A phenylalanine on a loop of the target, the bacterial flavin prenyltransferase UbiX, marks the site where both helices of a 77-residue minibinder sit. All structures and binding effects described here are computed, not measured.

Target sequence: MQHILVAITGASGAVYGLRLVEELLASKCRVTLLLSRSGRQVLAHETGLDWQGSVAQRLRKMREHFTCGEQLMHYDEDDMFAPPASGSASPTAMVVAPCSMGTAGRLAAGISGNLIERAADVALKEGRTLLLVPRETPLSAIHLENLLRLSRAGARIVPAMPAFYQQPQSMAELIDFMVGKILDGLGIEHKLFRRWGDDAS

Starting binder: SNNLAGLSPEEQAEERARQAEIQRIKDQIVAVELEMMQLFEDLKDNADDEVKKQQLMQQIMDDDVELDELFEELAAA

That target residue, Phe164, initially touches binder Lys26, Ile29, Val30 and Glu33 on helix 1, and Phe71 and Leu74 on helix 2. The binder's other end rests on a target helix bearing Leu144, Glu145, Leu148 and Arg152. Each design mutates the parent, the best binder so far, and is compared with it.

What is the effect of E33A/M57G on binding to the target?

Prediction: Negative. In the parent, Glu33 hydrogen-bonds to the backbone of target Phe164, while Met57 on helix 2 lies against target Ala141, Leu144 and Glu145. The mutant cannot be placed reliably. Shortening both side chains probably removes support at two separate patches, and glycine may also loosen the helix.

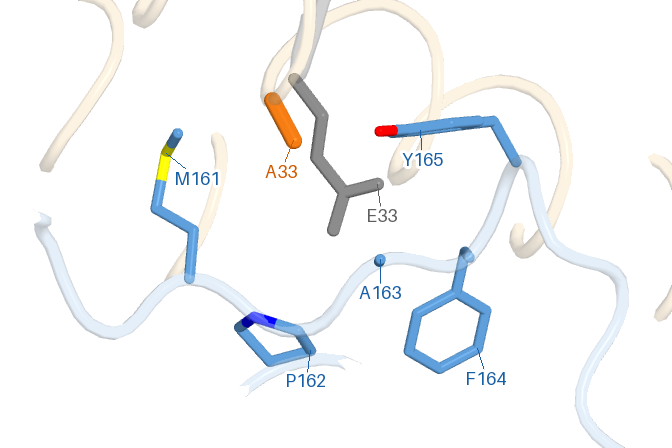
E33A, overlaid on the parent's pose near target Ala163, Phe164 and Tyr165, with the old side chain gray, the new one orange and target residues blue. Each close-up shows one of several predicted models, with close polar atoms joined by dashes; the discussion ignores those that don't recur across predictions.

Is binding up, down or flat after D48N/M57L?

Prediction: Sharply down. Asp48, in the binder's connecting loop, forms a salt bridge with target Arg152 that neutral asparagine cannot make. Leucine keeps position 57 hydrophobic but is shorter and branched. With no dependable model of this complex, either mutation could be responsible.

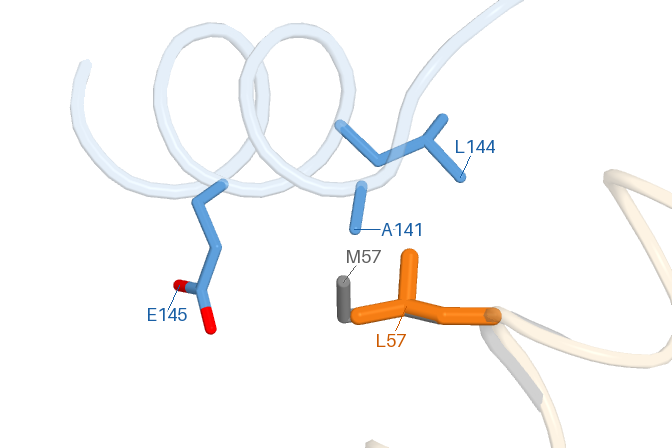
M57L, overlaid on the parent's pose beside target Ala141, Leu144 and Glu145.

Is binding worse or better with E33F/M37E/F71M?

Prediction: Far better, and this design becomes the parent. The binder shifts, and its Lys26, Ile29 and Val30 leave target Phe164. The new Phe33 nestles among target Pro159, Met161, Phe177, Met178 and Lys181, a largely hydrophobic patch suited to an aromatic ring. Position 37 trades target Tyr165 for Pro159 and a salt bridge with Lys181. Met71 keeps its predecessor's contacts with target Pro162 and Phe164 and adds Met171 and Leu174, while binder Lys26 pairs with target Glu173. Better hydrophobic burial plausibly drives the gain, though no single mutation can take the credit.

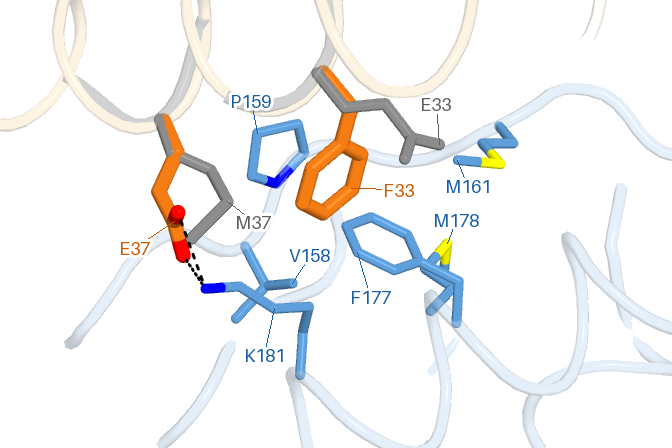
E33F and M37E near target Pro159, Met161, Phe177 and Lys181, with the old binder overlaid on the new pose.

How does V30I/E37V affect affinity for the target?

Prediction: Affinity increases, and both helix 1 mutations are carried forward. Val30 touches target Phe177, and the larger isoleucine also reaches Leu174. Val37 gives up the salt bridge with target Lys181 but stays against Pro159, suggesting that nonpolar packing serves this patch well without that charge pair. Elsewhere, binder Phe33 reaches target Val158, and binder Asp64 gains a hydrogen bond to target Thr137.

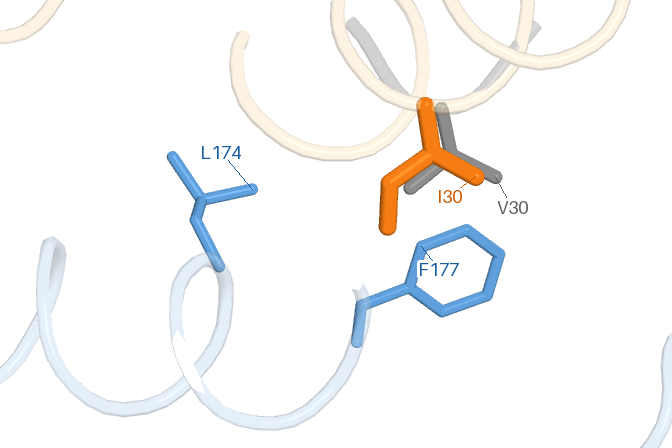
V30I beside target Leu174 and Phe177.

Does F33M/K44I make the binder bind better?

Prediction: No, it binds worse. Met33 keeps target Pro159, Met161 and Phe177 and adds Ala160, but loses Val158, Met178 and Lys181. Position 44, on helix 1, touches target Ser151 either way. The salt bridge from binder Asp68 to target Arg135 also disappears. Methionine may fill the patch less fully than the ring does, but its effect cannot be separated from that of K44I.

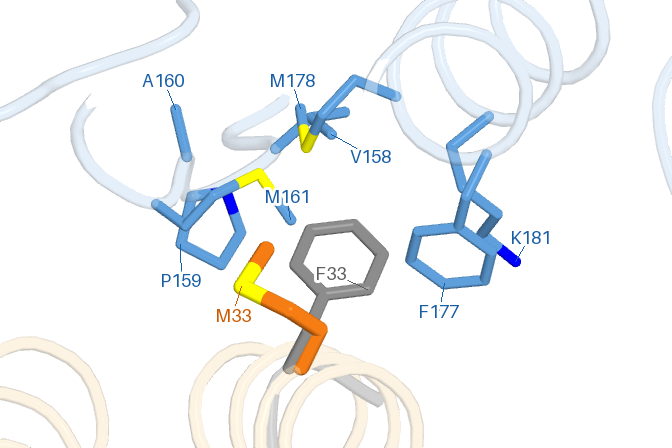
F33M among target Val158, Pro159, Ala160, Met161, Phe177, Met178 and Lys181.

What effect does M36K/D48R/L74E have on binding?

Prediction: Strongly negative. No trustworthy pose emerges, so the parent's contacts are the only guide. Its Met36, on helix 1, covers target Pro159, and its Leu74 lies on target Phe164 and Ser170; both nonpolar side chains become charged. D48R turns the partner of target Arg152 into a like charge. Any of these could hurt.

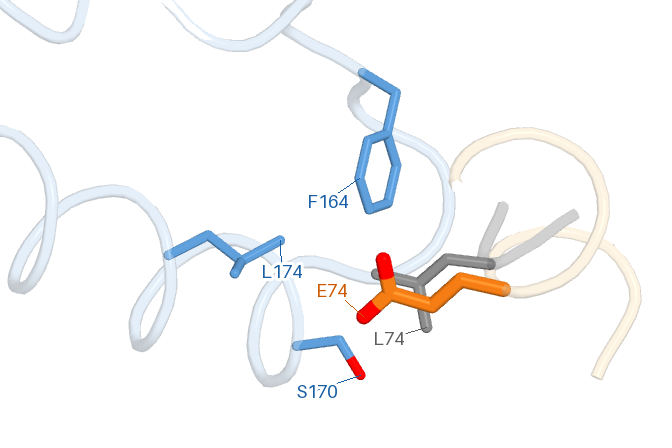
L74E, overlaid on the parent's pose near target Phe164, Ser170 and Leu174.

Up, down or flat: where does binding go after Q23R/F33M/D64N?

Prediction: Flat, so the parent stays. On helix 1, Gln23 only grazes target Glu173, whereas Arg23 forms a salt bridge with it. Met33 covers less than the ring did, touching target Ala160, Pro162 and Phe177. On helix 2, Asn64 preserves the aspartate's hydrogen bond to the backbone of target Leu139 and swaps the one to Thr137 for one to the Glu136 backbone. Polar gains may offset poorer packing.

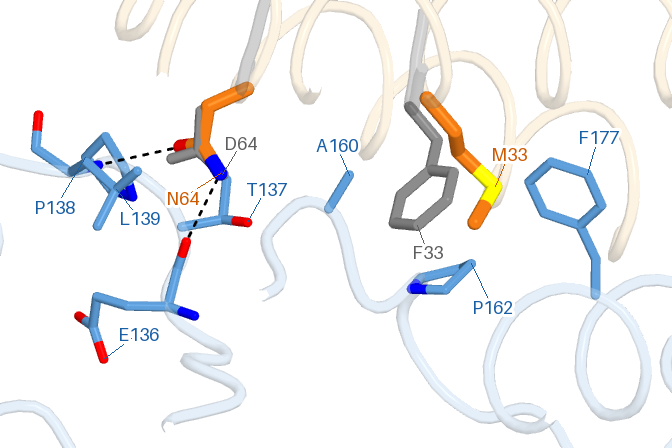
F33M and D64N with target Glu136, Thr137, Leu139, Ala160, Pro162 and Phe177.

Does I60M/M71R/L74E leave binding worse or better?

Prediction: Far worse. All three mutations lie on helix 2. Position 60 still touches target Leu144. Arg71 retains target Pro162 and Phe164 but loses Met171 and Leu174, and Glu74 leaves target Phe164 while hydrogen-bonding to Ser170. Binder Phe33 and Met36 also slip off target Pro159. The likely cost is bringing charges, which prefer water, onto a hydrophobic surface.

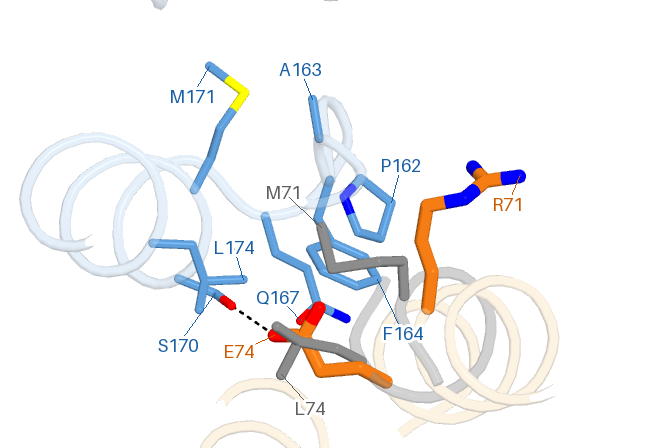
M71R and L74E near target Pro162, Phe164, Ser170, Met171 and Leu174.

What happens to affinity with I29P/L34F/K53E?

Prediction: Affinity decreases greatly. Ile29 rests on target Met161 and Leu174, but proline merely brushes Met161 and, lacking a backbone NH, probably disturbs helix 1. Further along that helix, Phe34 adds target Lys181 to the leucine's contact with Phe177. On helix 2, reversing the charge at position 53 switches its salt bridge from target Glu145 to Arg152, and binder Asp48 loses its own bridge to that arginine. Both the proline and the rearranged charges are plausible causes.

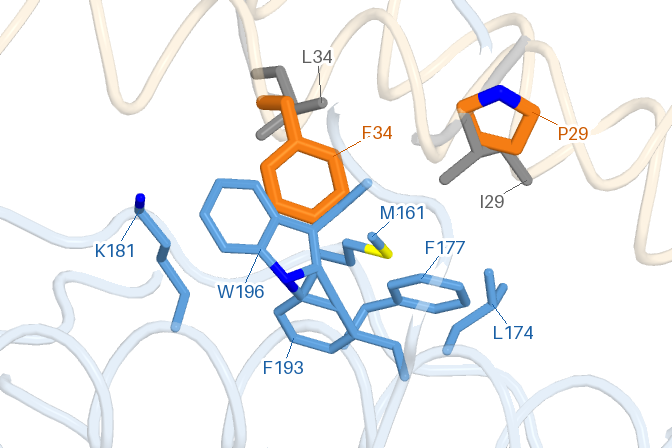
L34F and I29P near target Met161, Leu174, Phe177 and Lys181.

Does I22T/M71I improve binding?

Prediction: No, binding stays about the same. Ile22, on helix 1, only skims target Ser170, and threonine makes no lasting contact. Ile71 holds target Pro162 and Phe164 while giving up Met171 and Leu174, which suggests that methionine's extra reach is dispensable when the replacement is nonpolar.

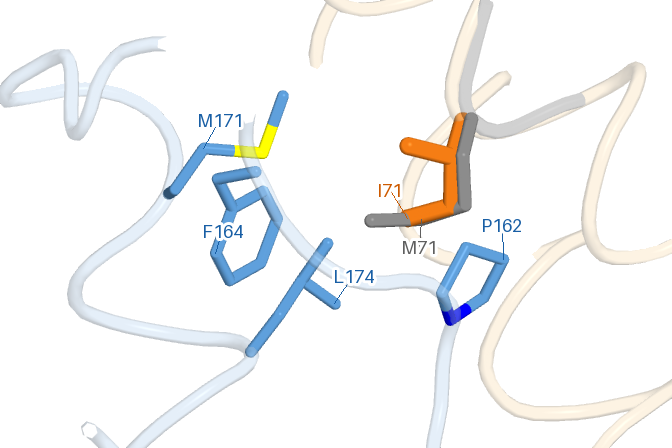
M71I beside target Pro162, Phe164, Met171 and Leu174.

What is the effect of I22L/M71I on binding?

Prediction: Neutral. Leu22 remains at the rim, lightly touching target Gln167 and Ser170. Ile71 here meets target Met161 as well as Pro162 and Phe164. Both positions again appear to allow some latitude, and neither M71I design replaces the parent.

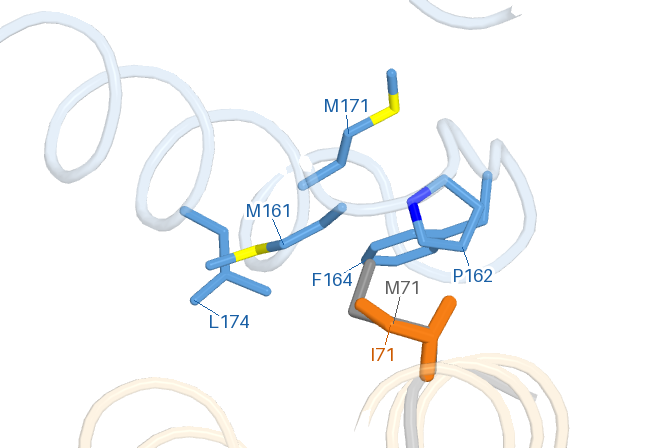
M71I with target Met161, Pro162, Phe164, Met171 and Leu174.

Does binding go up, go down or stay flat after Q23R/K26I/F33H?

Prediction: It stays flat. Ile26 loses the lysine's salt bridge with target Glu173, while Arg23 supplies one from a helical turn away. His33 keeps target Pro159, Met161, Phe177 and Met178, loses Val158 and Lys181, and hydrogen-bonds to the Pro159 backbone. Relocating the charge and retaining a flat ring may preserve most of what the parent offers.

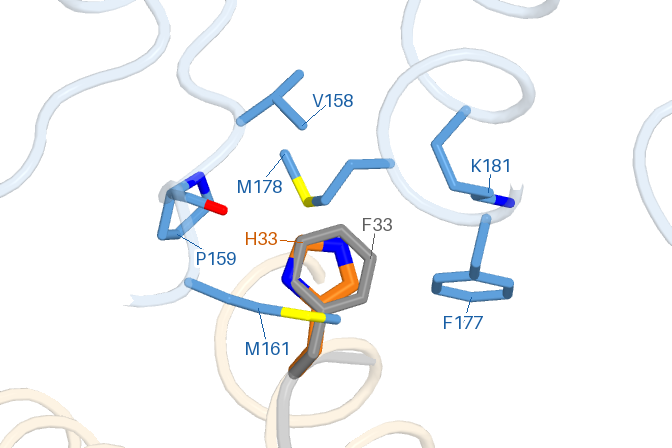
F33H among target Val158, Pro159, Met161, Phe177, Met178 and Lys181.

Is binding worse or better with M36W/K53L/L67Y?

Prediction: Much worse. In the parent, Met36 touches target Pro159, Leu67 on helix 2 touches target Met161 and Pro162, and Lys53 pairs with target Glu145. Two bulky rings may crowd the target loop, and leucine cannot keep the salt bridge. The mutant's placement is too uncertain to confirm either explanation.

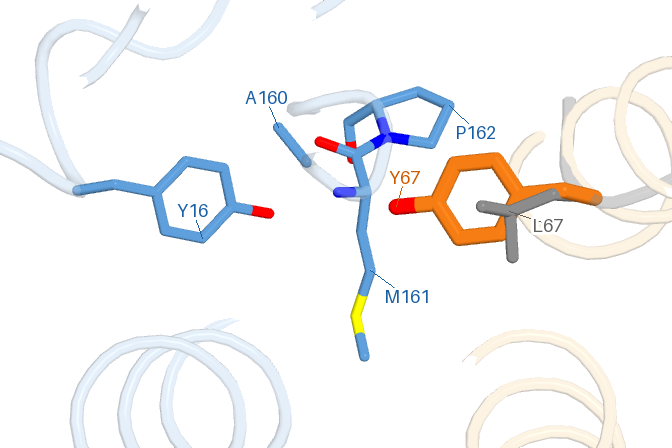
L67Y, overlaid on the parent's pose near target Tyr16, Ala160, Met161 and Pro162.

How does affinity respond to F40L/A47E/D64R?

Prediction: Affinity falls steeply. The parent's Phe40, on helix 1, spans target Leu144, Leu147, Ile157 and Pro159, and its loop residue Ala47 touches target Leu148. Its Asp64 hydrogen-bonds to target Thr137 and the Leu139 backbone. No convincing bound arrangement is found. Leucine may underfill its patch, glutamate puts charge beside a nonpolar residue, and the long arginine cannot accept hydrogen bonds as aspartate does.

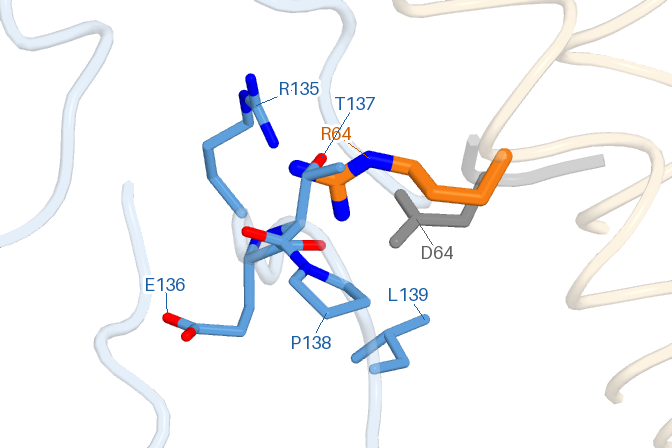
D64R, overlaid on the parent's pose beside target Arg135 through Leu139.

Does V37I/A77N make the binder bind more tightly?

Prediction: No, binding is about the same. Ile37 extends the valine's contact with target Pro159 to Val158 and Lys181. At the binder's C-terminus, Asn77 loses the backbone hydrogen bond that alanine makes with target Gln167. The two changes may cancel, or each may matter little.

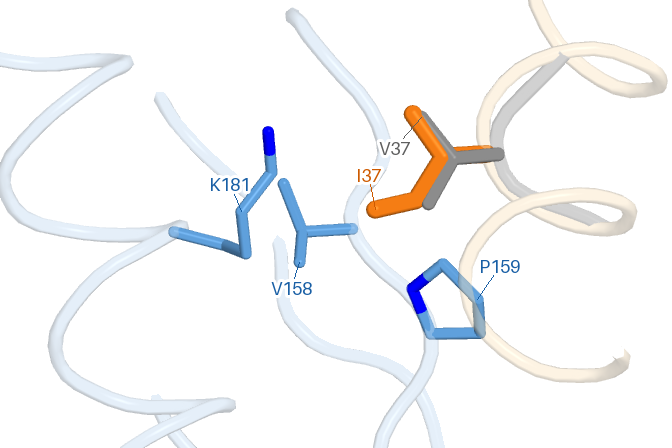
V37I beside target Val158, Pro159 and Lys181.

The best design overall carries V30I/E33F/M37V/F71M relative to the starting binder and is predicted to bind far better.

Final binder: SNNLAGLSPEEQAEERARQAEIQRIKDQIIAVFLEMVQLFEDLKDNADDEVKKQQLMQQIMDDDVELDELMEELAAA

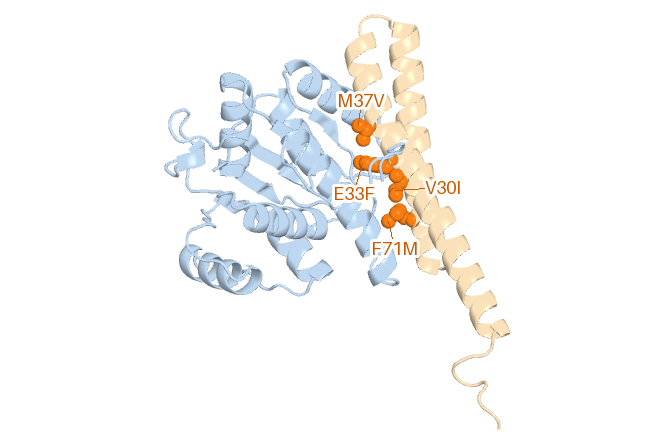
The final complex, with the target pale blue, the binder pale orange and side chains that differ from the start as orange spheres.

Against this target, the predictions favor a broad hydrophobic face. On binder helix 1, Ile29, Ile30, Phe33 and Leu34 cover the patch around target Met161, Leu174 and Phe177, while Met36, Val37 and Phe40 gather on target Pro159. Phenylalanine is the best-supported choice at position 33, although histidine and methionine can match it alongside other mutations. On helix 2, nonpolar residues at 57, 60 and 61 meet target Leu144, and those at 67, 71 and 74 follow the target loop from Met161 to Phe164, with methionine or isoleucine acceptable at 71.

Around that face, the predictions favor matched polar partners: binder Lys26 with target Glu173, binder Asp48 with target Arg152, binder Lys53 with target Glu145, binder Asp68 with target Arg135, and a short hydrogen-bond acceptor at 64 for the target's Leu139 backbone. With the caution that every design combines mutations, they disfavor charge at binder positions 36, 47, 71 and 74, arginine at 64, loss or reversal of the charges at 48 and 53, bulky rings at 36 and 67, and proline or glycine at helical contact positions.